# Side-chain swaps in a minibinder against a DUF2200 protein

The target is a bacterial DUF2200 domain-containing protein.

Target sequence: MKPTPEHNEKIAKLTFAGVYPHYVTKVEKKGRTKEELHQVIEWLTGFDENKLNELIEEKATFKTFFEKADLNPNAHLITGVICGYRIEEIDNELTRQARYLDKLVDELAKGRKMEKILRKSEISPSASSGTKIGNQKFTL

Starting binder sequence: QSLAELLKEFGFPDKVIDEAAKWVAESGNVEEFKNMSEDEFANEIKKNVKSVEPHMIWLLYLSIMFYLFN

Here is the predicted structure of the unmutated complex.
Amino acid sequence: MKPTPEHNEKIAKLTFAGVYPHYVTKVEKKGRTKEELHQVIEWLTGFDENKLNELIEEKATFKTFFEKADLNPNAHLITGVICGYRIEEIDNELTRQARYLDKLVDELAKGRKMEKILRKSEISPSASSGTKIGNQKFTL
Amino acid sequence: QSLAELLKEFGFPDKVIDEAAKWVAESGNVEEFKNMSEDEFANEIKKNVKSVEPHMIWLLYLSIMFYLFN
Repeated sequence: MKPTPEHNEKIAKLTFAGVYPHYVTKVEKKGRTKEELHQVIEWLTGFDENKLNELIEEKATFKTFFEKADLNPNAHLITGVICGYRIEEIDNELTRQARYLDKLVDELAKGRKMEKILRKSEISPSASSGTKIGNQKFTL
Repeated sequence: QSLAELLKEFGFPDKVIDEAAKWVAESGNVEEFKNMSEDEFANEIKKNVKSVEPHMIWLLYLSIMFYLFN
């Protein structure tokens, strides 16, 4: 089942600033911090703190917010079910991007480790490791 | 702005609006809604707002949270 064009129009009427207090409350009630919330948002969107604050102040719609974003290239690794839909099955780009954000905030509120929330490529499980050297008989 | 007016602006069908507004008003405990997990809220929507299409549940959830925090 897919979002309709009407669904996408409703998303475009929501502002990031209007949803932001809900996200702050959601994570803080679970012992996480506003700084951790911003870290997640910035990872996903490529914004720095100044840009994020600017978008909040101007009451940017989700449409404008995600159009200005430089979405993390690992965002496609964000999968799972939210409200009866698998994120990876959402066809509309804006809706999927908004669901990516919602999923990461939910994971933060559920106490998931930041390292797991901020998705990394499967090429290396360690941030500092590259491909296994040479060819070893089974690596790699 | 009432929840019904907000949901009308967001273009939800009247039957969904009536069910959602009734459910939220009859619950009487805004803080319980604010404390629900997203999955818990989606399940409550399924039980209490039976006219909403499944693909609209997430948007209804966000719209209600938008209302409760603004």

All structures and outcomes described here are computed predictions, and none comes from an experiment.

## The surface around target C83 and D102

The first variant is D39N+L62H. In the starting binder, the initial baseline, D39 in helix 4 forms a salt bridge with target K110, and L62 in helix 5 rests against target L14. Predicted affinity is much higher, and the variant becomes the baseline. N39 hydrogen-bonds to the backbone of target V81 and C83, while H62 touches target L14 and V19 and hydrogen-bonds to target D102. Binder W58 also gains contact with target L14 and F62, although binder E38 loses its salt bridge with target K26. The new hydrogen bonds plausibly anchor both helices, but neither swap can be credited alone.

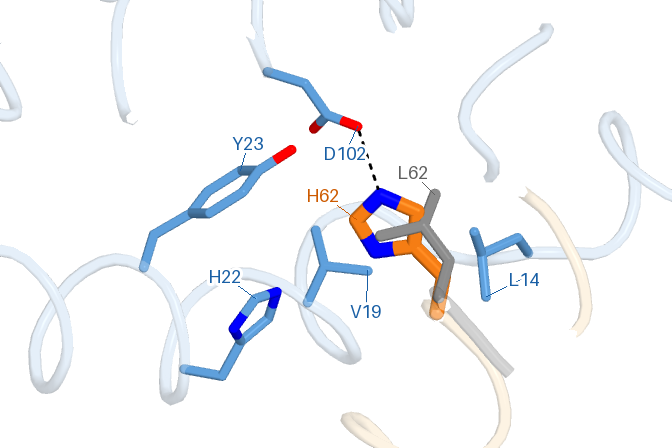
L62H beside target L14, V19, H22, Y23 and D102, with the old side chain in gray, the new one in orange and target residues in blue. Dashes in these pictures mark polar contacts in a single prediction; the text goes by what most predictions agree on, which may be fewer bonds.

E31D+W58Y shortens E31, which pairs with target K29 from helix 3, and replaces W58 in helix 5. The tryptophan lies among target I11, L14, F62, C83, A98 and R99 and hydrogen-bonds to target D102. This variant is predicted to bind far more weakly and is dropped. No reliable binding arrangement emerges. Tyrosine may fill the pocket less completely than the larger indole ring, and aspartate may fall short of the lysine.

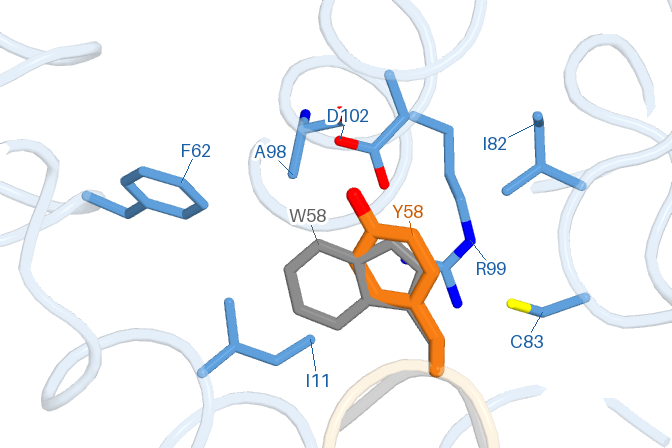
W58Y overlaid on the baseline pose, among target I11, F62, C83, A98, R99 and D102.

W58Y+H62K combines the same pocket swap with a lysine in place of H62, which touches target L14 and V19 and bonds to target D102. It underperforms heavily in silico, and its placement is uncertain. Although lysine could in principle pair with an aspartate, replacing both of these D102 partners probably sacrifices a fit that charge cannot restore.

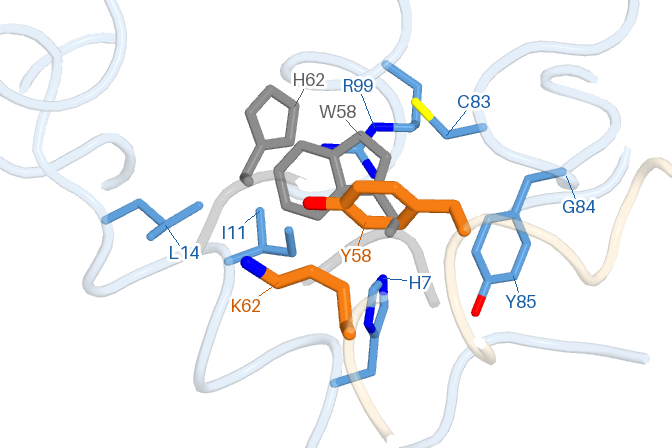
W58Y+H62K with target H7, I11, L14, C83, Y85 and R99.

## Along binder helix 5

P54V+M65N alters P54, which only grazes target Y85, and M65, which lies against target H22. Predicted affinity is lower, so the baseline stays. V54 makes fuller contact with target Y85 and N65 still meets target H22, so the contacts do not explain the decline. One possibility is that asparagine supports the helix less well than methionine.

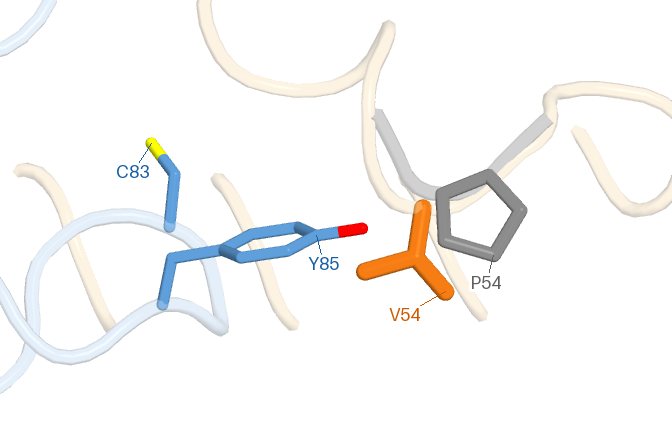
P54V next to target C83 and Y85.

H55I+W58M replaces the pocket tryptophan along with H55, which touches target T4 and H7 and makes backbone hydrogen bonds with target H7 and Y85. The variant is predicted to bind much more weakly and is not kept. The binder sits differently: I55 occupies the site lined by target I11, F62, A98 and D102, and M58 moves to target L14, V19 and H22. This suggests that the tryptophan helps set the register of the helix.

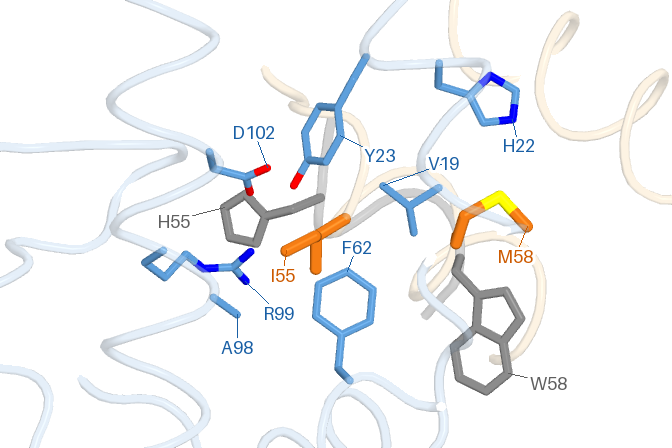
H55I+W58M with the baseline binder overlaid on the variant's pose, near target V19, H22, F62, A98 and D102.

In H62K+F66D, charged residues replace H62, the partner of target L14, V19 and D102, and F66, which covers target G18. Predicted affinity is far lower than the baseline's. The model finds no dependable pose. A likely cost is stripping water from charged groups to bring them against a largely nonpolar patch.

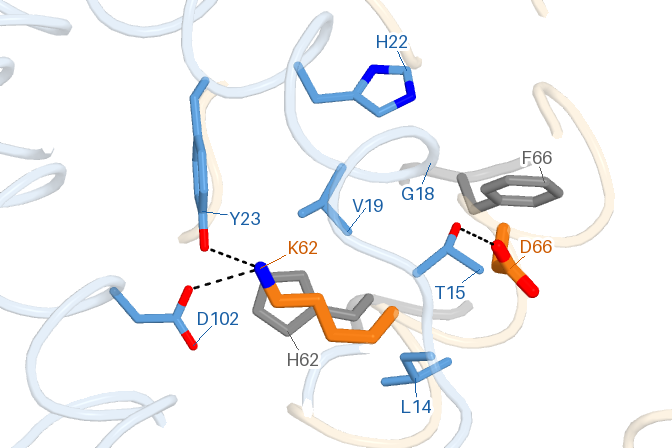
H62K+F66D facing target L14, G18, V19, H22 and D102.

## Target K29 and the central contacts

N35Y+W58N changes N35 in helix 3, which hydrogen-bonds to target K29, and W58 in its pocket beside target I11 and D102. In silico, the pair underperforms by a wide margin. Its contacts cannot be assigned with confidence. Asparagine is probably too small and polar to stand in for the indole, though the bulky tyrosine may contribute.

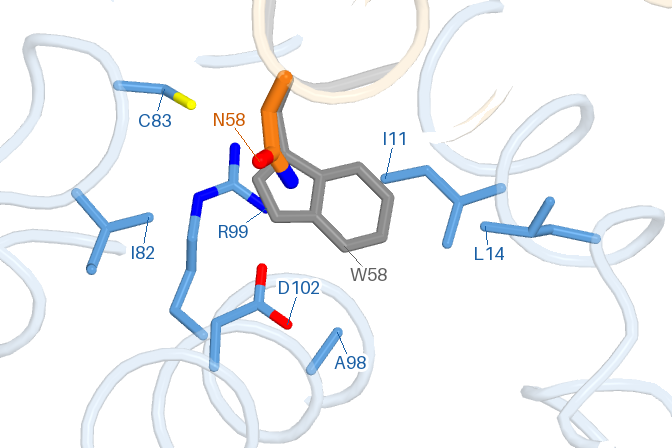
W58N overlaid on the baseline pose, with target I11, L14, C83, A98, R99 and D102.

E31K+L59F reverses the charge of E31, the salt-bridge partner of target K29, and enlarges L59, which leans on target K10 from helix 5. The binder is predicted to bind far more weakly, and the baseline holds. With no trustworthy pose, the causes remain conjecture: the new lysine may repel target K29, and phenylalanine may crowd the target helix.

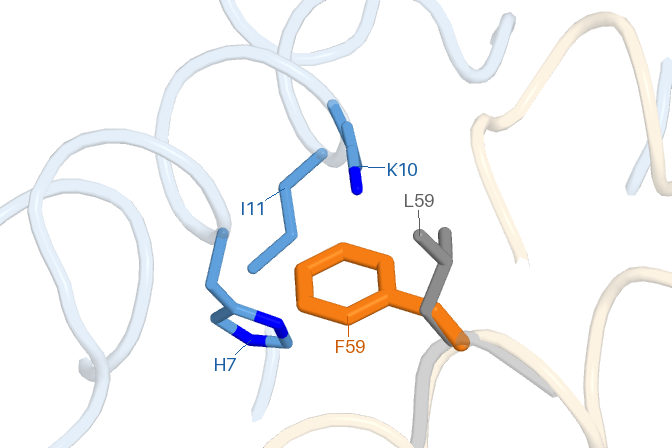
L59F placed on the baseline pose beside target H7, K10 and I11.

N35Q+A42I lengthens the amide that bonds to target K29 and adds bulk at A42, which sits against target C83 in binder helix 4. Predicted affinity is much lower. The complex is poorly defined, but a branched isoleucine may not fit where alanine allows close approach, and glutamine may misplace the hydrogen bond.

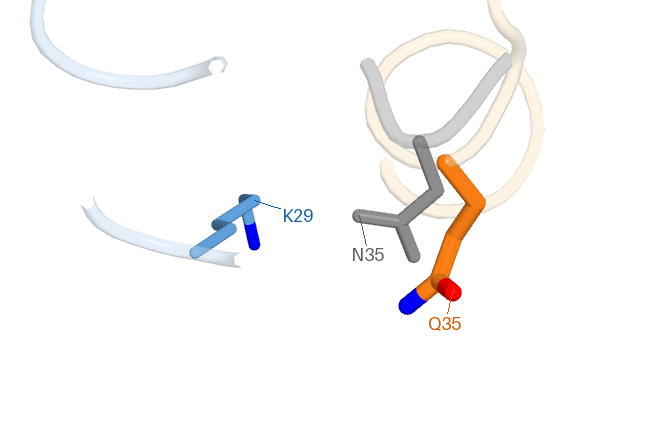
N35Q overlaid on the baseline pose near target K29.

L59R+F69L replaces L59, next to target K10, and F69, which spans target P21, H22 and T25 at the end of binder helix 5. This variant strongly underperforms in silico and is discarded. No clear docking is found. Arginine beside a target lysine is a plausible source of repulsion, although its effect cannot be separated from the loss of the ring.

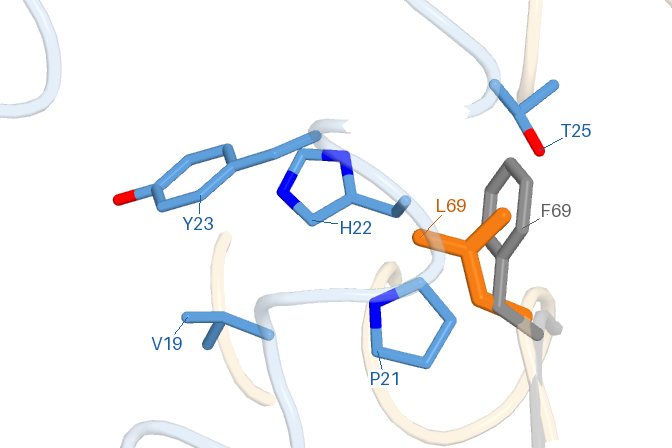
F69L placed on the baseline pose, facing target P21, H22 and T25.

N35D+E38Q moves a negative charge between binder helices. N35 hydrogen-bonds to target K29, while E38 touches target I82, C83 and D102, placing acid beside acid. The variant is predicted to bind more tightly, and both swaps enter the baseline. D35 now forms a salt bridge with target K29, and Q38 keeps contact with target C83 while hydrogen-bonding to target D102. Binder H55 loses its contacts with target H7. Better charge matching, with little change in side-chain size, is the likely benefit.

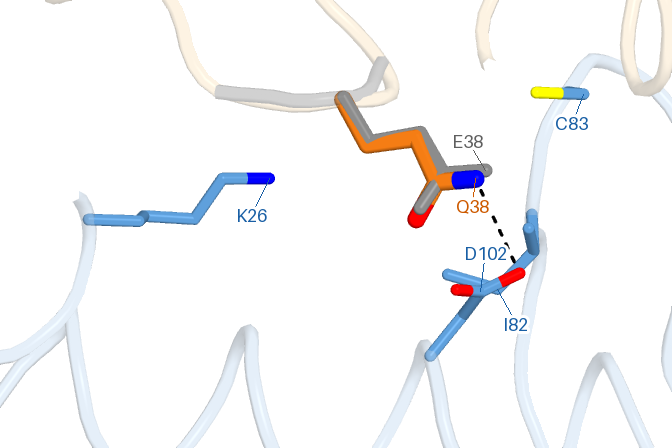
E38Q among target K26, I82, C83 and D102.

## The target helix from G18 to K30

F66M+F69V exchanges the aromatic rings near the binder's C terminus, where F66 covers target G18 and F69 meets target P21, H22 and T25. It outperforms the baseline in silico and takes its place. M66 still covers target G18, and V69 retains target P21 and H22. Elsewhere, binder K34 reaches target K29, and binder D35 and H55 gain backbone hydrogen bonds with target K30 and H7, respectively. The slimmer side chains may let the whole binder settle closer.

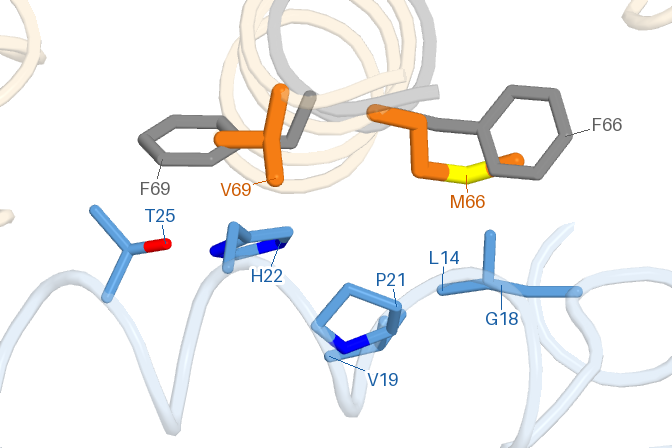
F66M+F69V against target G18, P21, H22 and T25.

D35Y+L59A replaces D35, which pairs with target K29 and has a backbone bond with target K30, and trims L59, now touching target K10 and L14. Predicted affinity is far lower, and neither swap is kept. The variant's position on the target is unresolved. Removing a salt bridge together with nonpolar contact could account for the result.

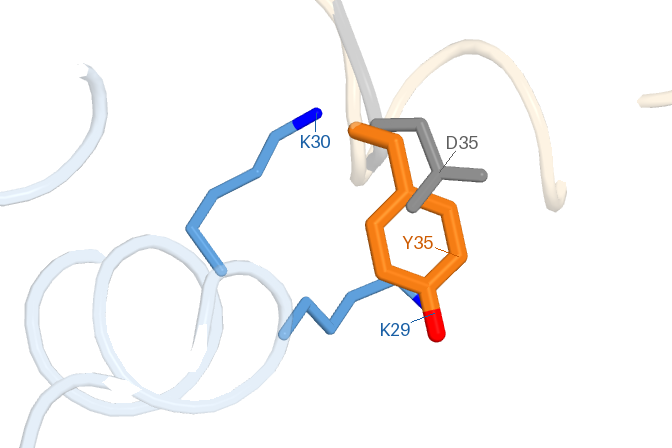
D35Y overlaid on the baseline pose beside target K29 and K30.

S37A+H62L changes a loop serine that just brushes target K26, D106 and K110, and restores the starting leucine at position 62. In this baseline, H62 nestles among target L14, V19, H22 and Y23 and hydrogen-bonds to target H22 and D102. The variant is predicted to bind much more weakly. A37 has no consistent partner, and L62 makes only glancing contacts. Some contacts appear elsewhere, but backbone bonds with target K26 and K30 disappear. Leucine's side chain cannot hydrogen-bond, which probably matters here, though the serine swap may share the blame.

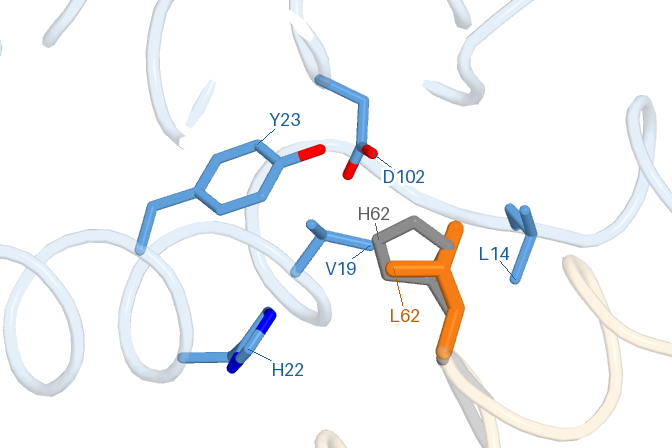
H62L among target L14, V19, H22, Y23 and D102.

K34P+H62N puts proline at K34, which rests on target K29, and asparagine at the histidine bridging target H22 and D102. It underperforms the baseline severely in silico. No convincing pose is obtained. Proline may distort binder helix 3, and asparagine, though polar, probably lacks the reach and packing surface of the histidine ring.

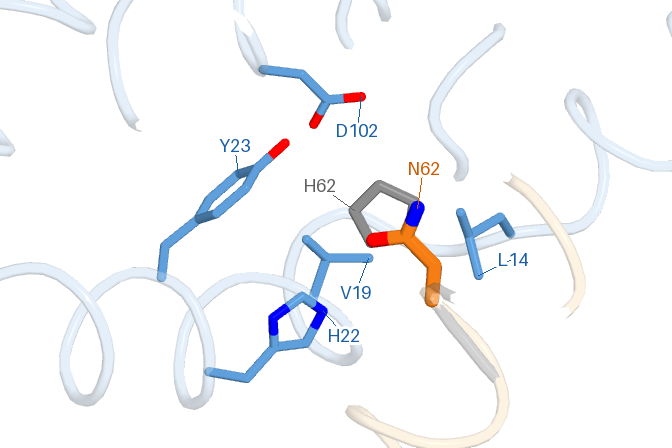
H62N placed on the baseline pose, with target L14, V19, H22, Y23 and D102.

M65S+M66N substitutes small polar residues for the methionines that lie against target H22 and G18, respectively. Predicted affinity is much lower, leaving the baseline in place. The new contacts are uncertain, but reduced nonpolar surface and weaker helix formation are both reasonable explanations.

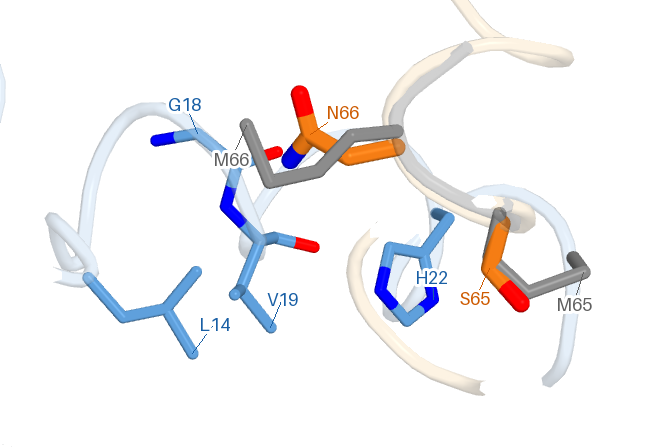
M65S+M66N overlaid on the baseline pose near target L14, G18, V19 and H22.

## The rim near target T25 and H7

K34I+V69T changes K34, beside target K29, and V69, against target P21 and H22. Predicted affinity is about the same, so the baseline is retained. I34 touches target T25 and K29, T69 meets target H22 and T25, and binder H55 loses its backbone bond with target Y85. Both swapped positions appear tolerant, although opposing effects could cancel.

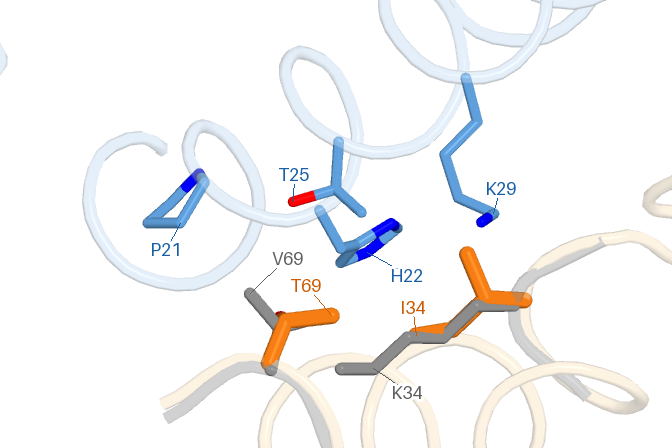
K34I+V69T with target P21, H22, T25 and K29.

K34L+H55Y again replaces the binder lysine next to target K29, along with H55, which contacts target T4 and H7 and makes backbone bonds with target H7 and Y85. The variant performs on a par with the baseline in silico and is not adopted. L34 keeps the contact with target K29, and Y55 lies against target P3, H7 and I11 while preserving the bond with target Y85. Another aromatic ring seems to be accommodated here without a clear benefit.

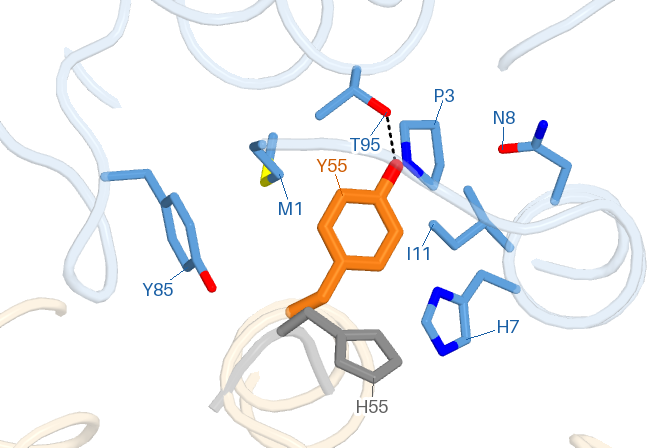
H55Y near target P3, H7, I11 and Y85.

## The interface as a whole

The best design carries N35D+E38Q+D39N+L62H+F66M+F69V. It is predicted to bind far more tightly than the starting binder, and its interface is modelled with confidence.

Final binder sequence: QSLAELLKEFGFPDKVIDEAAKWVAESGNVEEFKDMSQNEFANEIKKNVKSVEPHMIWLLYHSIMMYLVN

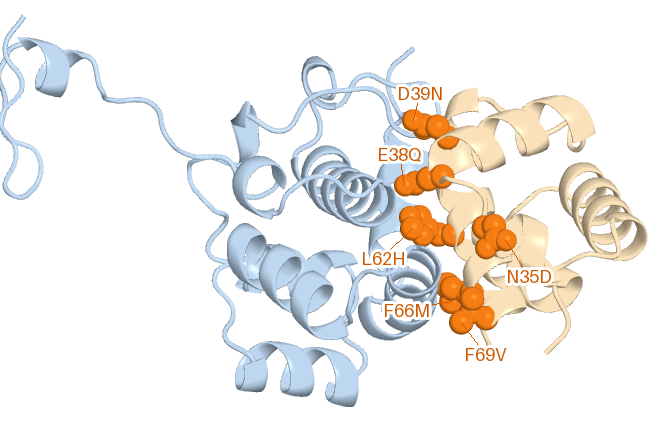
The final complex, with the target in pale blue, the binder in pale orange and the side chains that differ from the start as orange spheres.

Because every variant pairs swaps, preferences at single positions are inferences. The predictions favor a core built on binder W58 and H62, rings that combine packing with hydrogen bonds to target D102. Tryptophan fills the pocket lined by target I11, L14, C83, A98 and R99, and histidine fits among target L14, V19, H22 and Y23. Every variant that replaces either has much lower predicted affinity.

Around this core, the predictions favor neutral amides at binder positions 38 and 39, facing target D102 and the backbone of target V81 and C83, and acids at binder positions 31 and 35, facing target K29. They also favor keeping binder A42 small, retaining L59 and M65, and using the moderately sized M66 and V69. Binder positions 34, 55 and 69 allow some latitude.

The changes to avoid, according to these predictions, are like charges beside target D102, K29 or K10, extra bulk at binder positions 35 and 42, proline in binder helix 3, and short polar or charged side chains at binder positions 65 and 66.